# Substitutions in a nanobody designed against a Lichenibacterium histidine phosphatase family protein

Target sequence: MLTLLLVRHASHGLLGRVLAGRMPGVSLSEQGLREAERLAELVAGRGIGRVISSPLDRTRETAAAIAARIGRDVEVAEEINEIDCGSWTGADFAKLPDDPHWHRWNRERSTCPMPGGEGMAAVQARAVGLIARLAAEPGDATVALVTHSDVVKAVVMAALGLSLDRHDHLTVDPASVATLHVFGDYMRVVRFNEVAAP

Starting nanobody sequence: EVQLVESGGGLVQAGGSLRLSCAASGSISSFIMAGWYRQAPGKQRVVVASINSSGNTYYSNSVKGRFTISRDNAKNTVYLQMNSLKPEDTAVYYCWLSDGSYRLYWGQGTQVTVSS

Backbone model:
Amino acid sequence: MLTLLLVRHASHGLLGRVLAGRMPGVSLSEQGLREAERLAELVAGRGIGRVISSPLDRTRETAAAIAARIGRDVEVAEEINEIDCGSWTGADFAKLPDDPHWHRWNRERSTCPMPGGEGMAAVQARAVGLIARLAAEPGDATVALVTHSDVVKAVVMAALGLSLDRHDHLTVDPASVATLHVFGDYMRVVRFNEVAAP
Amino acid sequence: EVQLVESGGGLVQAGGSLRLSCAASGSISSFIMAGWYRQAPGKQRVVVASINSSGNTYYSNSVKGRFTISRDNAKNTVYLQMNSLKPEDTAVYYCWLSDGSYRLYWGQGTQVTVSS
Repeated sequence: MLTLLLVRHASHGLLGRVLAGRMPGVSLSEQGLREAERLAELVAGRGIGRVISSPLDRTRETAAAIAARIGRDVEVAEEINEIDCGSWTGADFAKLPDDPHWHRWNRERSTCPMPGGEGMAAVQARAVGLIARLAAEPGDATVALVTHSDVVKAVVMAALGLSLDRHDHLTVDPASVATLHVFGDYMRVVRFNEVAAP
Repeated sequence: EVQLVESGGGLVQAGGSLRLSCAASGSISSFIMAGWYRQAPGKQRVVVASINSSGNTYYSNSVKGRFTISRDNAKNTVYLQMNSLKPEDTAVYYCWLSDGSYRLYWGQGTQVTVSS
């Protein structure tokens, strides 16, 4: 059995203002570092054997806090990278509602990709593909995947059989943990959007 | 191979100061994050402070306002300035560092003893 901890990175300086996407150099804020250290303590006793991060600075820094607390290295997997936001990368959130494509994207995420970027179905496929490979390894394992809101949502929606169009029915907070049990092709959501107390 | 070399520990009276250094020997690709943990006798290792690539910092509540973490990227060195030391700060202090190769490196630890 694979126990999976899906972790959204902690807060960064552009959170809520800029669609950062895959922009380089977006690091955790001071608030994000506090969140990452509280998160590391929250998960320290859960038997994590591997910490696997998206390649971006904010996920690597969040993963490093966990890894340092439990005495593990950090691995990197491109399969859990942030959604490619295409031409919206770096866009001001306040201006995105002016783009008709933004409304289609939010209404029809099952079929509408980001302009010049990825769709949610592609994100789901690559993330679930990694999880399937981890679950195929012999023996019991607990793995932390340190990733992004849309990746966590894509995996959880796959586990629940939900349309990607229902993405806004879920909240995934910075430095939150979703715990899944993986049994072959079956995934059970055990806990969702868990955050450490301040 | 990268090795972390800690220095600056020792015996100090309460109210005194120490500066710990942690220098990375060998080649590191790029600095991602670093920090200090401490372990008091018979206790679990606990976080003291951390610093990321942008220079943002974290301090545990027990040291905030008294300790300062900093780094020198040119020397691949992380520092912990410890002011207003108390007997409860007595511990072995361990530095750690993560670089662009995604490996975590640990120092062997340096003893800090604060006498009343």

The target is a histidine phosphatase family protein from Lichenibacterium, possibly a single domain of it, and the binder is a 116-residue nanobody. Residues are numbered sequentially along each chain, without an antibody numbering scheme. All structures and binding outcomes here are computed predictions, and none has been measured.

The site centers on two helical stretches of the target, E30 to E37 and D57 to R69, with the neighboring residues S27 to S29 and G71 to V76. In the starting model, the binder's CDR2 lies against the target's S27 to E37 and reaches E61, while CDR1 and CDR3 cover the second helix. Each variant is compared with the parent sequence, the best design up to that point.

1. N56E, in CDR2, is predicted to destabilize the complex. The binder's asparagine hydrogen-bonds to the backbone of target L28 and rests against S29 and E30. Glutamate keeps the latter contacts but loses the bond, and it brings a negative charge close to that of E30, so repulsion is a likely cause. Binder S54 also loses its hydrogen bond to target S27. The parent keeps N56.

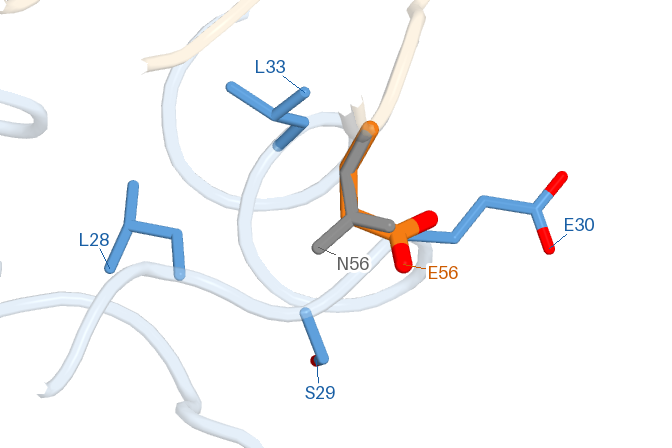
N56E beside target L28, S29, E30 and L33, with the old side chain gray, the new one orange and target residues blue. Each close-up shows one of several predicted models, with close polar atoms joined by dashes; a bond that most other predictions lack is treated as absent in the text.

2. With S50M, in CDR2, predicted affinity rises. Serine hydrogen-bonds to target E37, whereas methionine only grazes L33, E37 and A65. Nearby, binder V47 gains contact with target E37, and binder M33 shifts from target A64 to A65. The longer, nonpolar side chain may fill this part of the interface better, although its light contacts do not fully explain the gain. This variant becomes the parent.

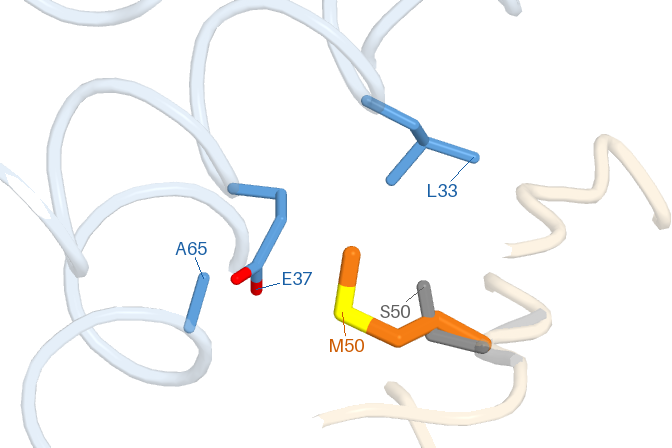
S50M with target L33, E37 and A65.

3. R103K, in CDR3, leaves predicted affinity about the same. Arginine and lysine both make only marginal contact with target D73. The substitution preserves a long, positive side chain near that acidic residue, which may be why it matters little. R103 stays.

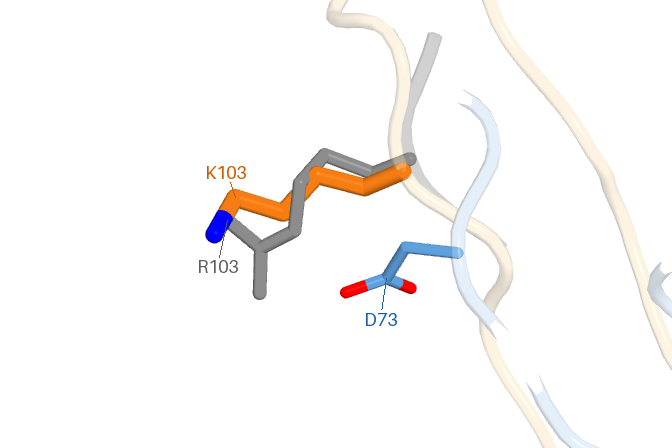
R103K with target D73.

4. I32F in CDR1 and L104M in CDR3 together give a predicted gain. Isoleucine 32 touches target R60, while the broader phenylalanine spans D57, R60 and E61. Leucine 104 touches target A67, while the unbranched methionine also reaches A68, D73 and V74. Elsewhere, binder S53 gains a backbone hydrogen bond to target E61 and binder W106 meets target G71, while binder M33 and Y37 lose some packing. Both new side chains cover more surface, but the gain cannot be assigned to either alone. Both enter the parent.

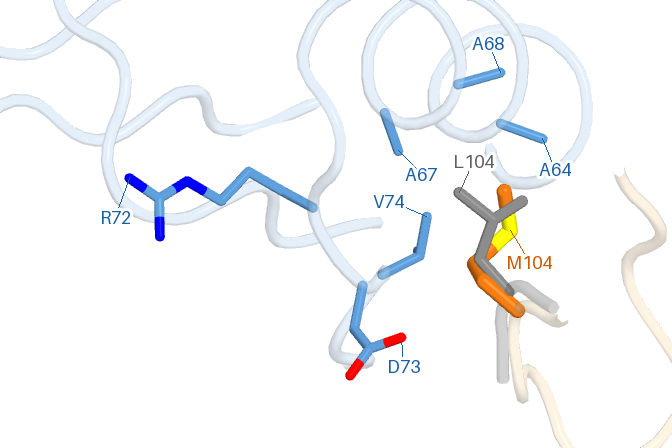
L104M with target A64, A67, A68, R72, D73 and V74.

5. S98L, in CDR3, scores level with the parent. Serine has no consistent contact with the target, and leucine merely brushes R60 and A64. The added nonpolar bulk probably buries too little surface to count. S98 is retained.

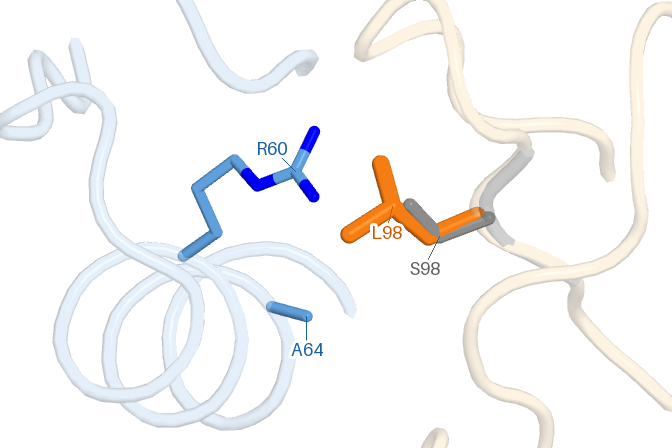
S98L with target R60 and A64.

6. Predicted affinity falls with W96Y, in CDR3. Tryptophan lies across target A64 and A68, but tyrosine holds only A68, and the backbone hydrogen bond from binder S53 to target E61 disappears. Alanines one turn apart form a low, nonpolar patch on a helix, which the larger indole ring plausibly covers better. The parent keeps W96.

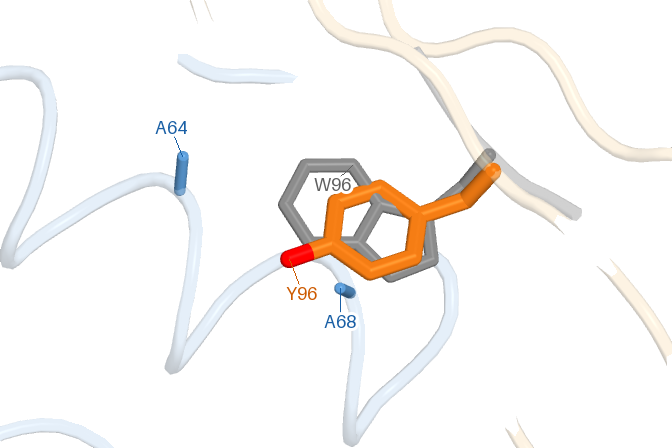
W96Y with target A64 and A68.

7. F32L, in CDR1, scores below the parent. Leucine touches the same target residues as phenylalanine: D57, R60 and E61. Binder M33 regains target L33, while binder S53 loses its backbone bond to E61. The direct contacts do not explain the loss, though a flat ring may fit these charged side chains more closely than a branched aliphatic group. F32 remains.

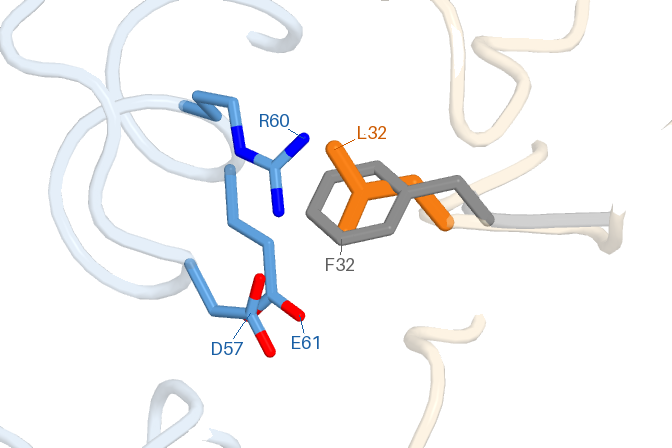
F32L with target D57, R60 and E61.

8. M104S, in CDR3, brings a predicted loss. Methionine lies against target A67, A68, D73 and V74, whereas serine retains only a glancing contact with D73. The contact of binder W106 with target G71 and the backbone bond of binder S53 are also lost. A short, polar side chain probably leaves this largely nonpolar patch unfilled. M104 stays.

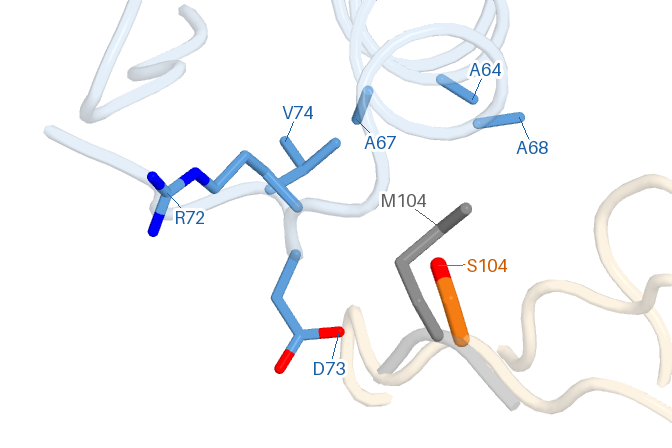
M104S with target A64, A67, A68, R72, D73 and V74.

9. G100P, in CDR3, makes little difference to predicted affinity. Glycine and proline both sit at the fringe of target R60. Binder Y102 gains a main-chain hydrogen bond with target V74, while the S53 backbone bond and the W106 contact with target G71 drop out. These changes may offset one another. The neutral outcome also cautions against blaming earlier losses on the S53 bond alone. G100 is retained.

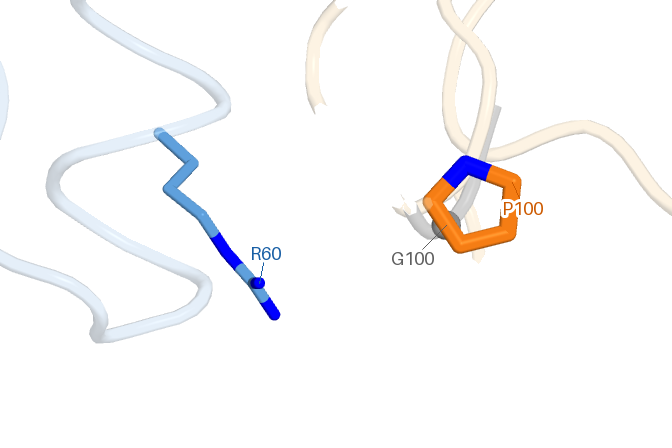
G100P with target R60.

10. Y102S, in CDR3, is predicted to stabilize the complex. Tyrosine rests against target R60 and V76, whereas serine hydrogen-bonds to R60 and contacts V74. The new bond may contribute, but removing the bulky ring may also let the loop settle closer to the target. This variant becomes the parent.

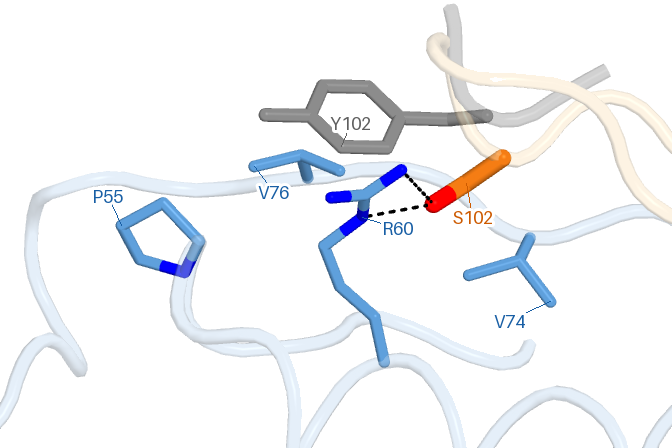
Y102S with target P55, R60, V74 and V76.

11. Predicted affinity holds steady with T57I, in CDR2. Threonine and isoleucine both skim target E30 and L33. Binder R45 gains contact with target R69, and binder N56 loses contact with target E30. Position 57 appears too peripheral for its polarity to matter much. The parent keeps T57.

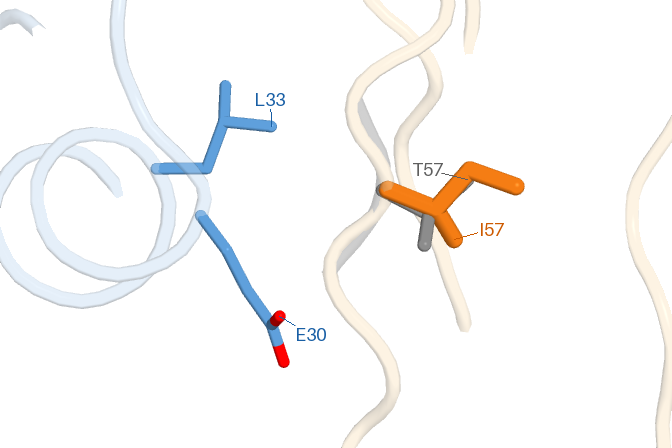
T57I with target E30 and L33.

12. N56Y, in CDR2, scores about the same as the parent. Asparagine's hydrogen bond to the backbone of target L28 and its packing against E30 give way to light contacts along S27 to E30 and with L33. Binder Y37 meanwhile meets target A68 and R69 and hydrogen-bonds to the R69 backbone, which may compensate. Tyrosine and glutamate both forfeit the L28 bond, so the contrast with N56E points to charge as glutamate's likely liability. N56 stays.

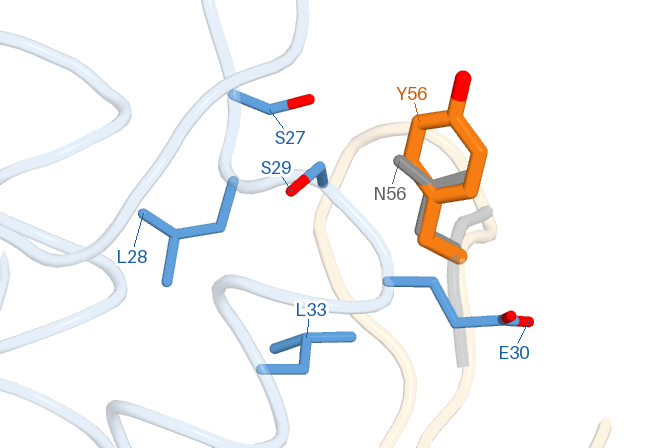
N56Y with target S27, L28, S29, E30 and L33.

13. S53T, in CDR2, has no appreciable predicted effect. Both residues hydrogen-bond to target E61 through side chain and backbone. Threonine preserves the hydroxyl that suits this carboxylate, and its extra methyl group seems to add little. S53 is retained.

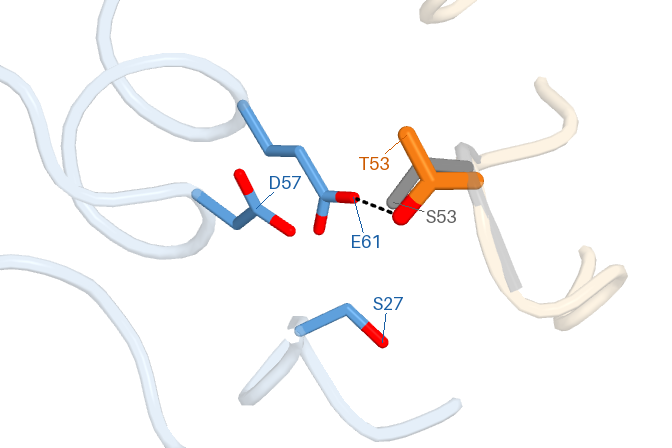
S53T with target S27, D57 and E61.

14. With M104F, in CDR3, predicted affinity falls. In the current parent, methionine contacts target A64, A67, A68, D73 and V74, and its backbone hydrogen-bonds to D73. Phenylalanine keeps A64, A67 and V74 but loses A68 and both interactions with D73. Binder M50 also loses contact with target E37. Taken with M104S, this suggests that the patch needs both reach and flexibility, which a rigid ring cannot supply. M104 remains.

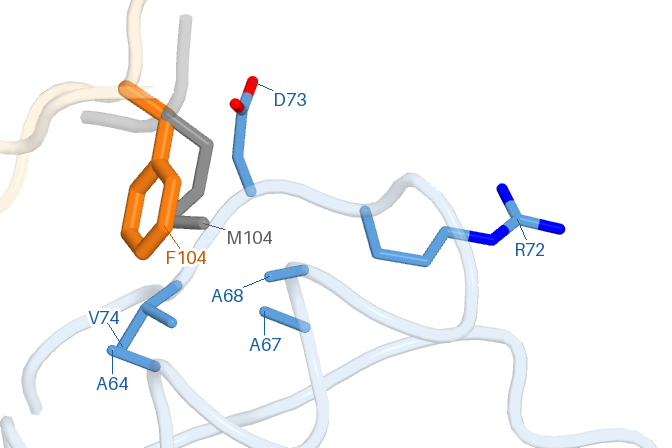
M104F with target A64, A67, A68, R72, D73 and V74.

15. F32D in CDR1 and N52L in CDR2 together cause a large predicted loss. In the parent, F32 covers target D57, R60 and E61, while N52 hydrogen-bonds to E61 and the L28 backbone and lies against L33. The variant cannot be placed reliably on the target, so its contacts are unknown. Aspartate would put negative charge near D57 and E61, and leucine cannot make asparagine's side-chain hydrogen bonds. Either or both could be responsible, and neither is kept.

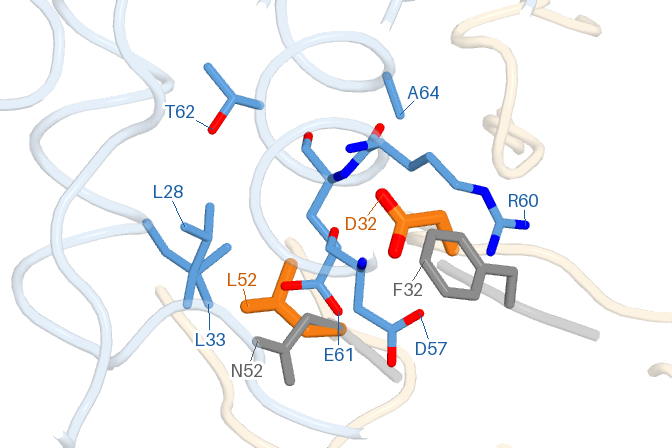
N52L and F32D, with the variant laid onto the parent's pose, beside target L28, L33, D57, R60, E61, T62 and A64.

16. S102L, in CDR3, leaves predicted affinity essentially unchanged. Leucine replaces serine's hydrogen bond to target R60 with packing, keeps the contact with V74 and adds a main-chain hydrogen bond to it. Binder Y37 gains target R69, while binder M104 loses packing against target D73 and V74. Serine's bond therefore seems replaceable, and the gain from Y102S may owe more to removing the ring. S102 stays.

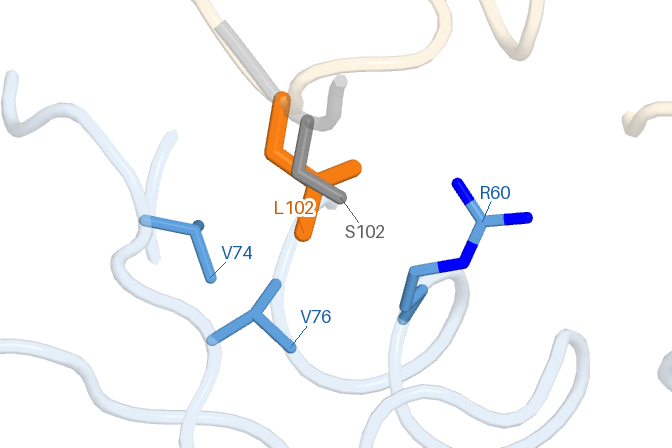
S102L with target R60, V74 and V76.

The best design overall is variant 10, which carries I32F, S50M, Y102S and L104M. It shows a large predicted gain over the starting nanobody, and its interface is modelled with confidence.

Final nanobody sequence: EVQLVESGGGLVQAGGSLRLSCAASGSISSFFMAGWYRQAPGKQRVVVAMINSSGNTYYSNSVKGRFTISRDNAKNTVYLQMNSLKPEDTAVYYCWLSDGSSRMYWGQGTQVTVSS

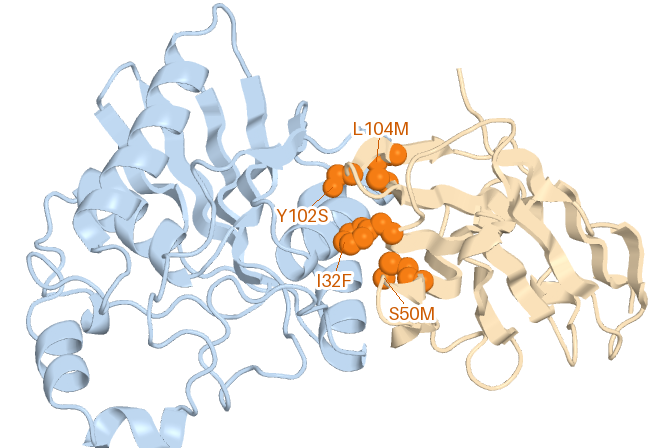
The final complex, with the target pale blue, the binder pale orange and side chains that differ from the start as orange spheres.

The predictions favor a binder that combines close packing along the target's second helix with hydrogen bonds around E61. For packing, they prefer phenylalanine at binder position 32 over target D57, R60 and E61, tryptophan at 96 over A64 and A68, and a flexible methionine at 104 between that helix and target D73 and V74. Methionine is also preferred to serine at 50, near target E37.

In the final model, hydrogen bonds tie binder N52 and S53 to target E61, and binder N52, S54 and N56 to the target's S27–L28 loop. Binder R103 forms a salt bridge with target D73. Position 53 accepts either small hydroxyl side chain, and 102 appears to suit serine or leucine better than tyrosine. The substitutions tried at 57, 98, 100 and 103 offer no predicted advantage.

The predictions disfavor negative charge at binder position 56 beside target E30, smaller side chains at 32 and 96, and either serine or phenylalanine at 104. They weigh most heavily against combining aspartate at 32 with leucine at 52.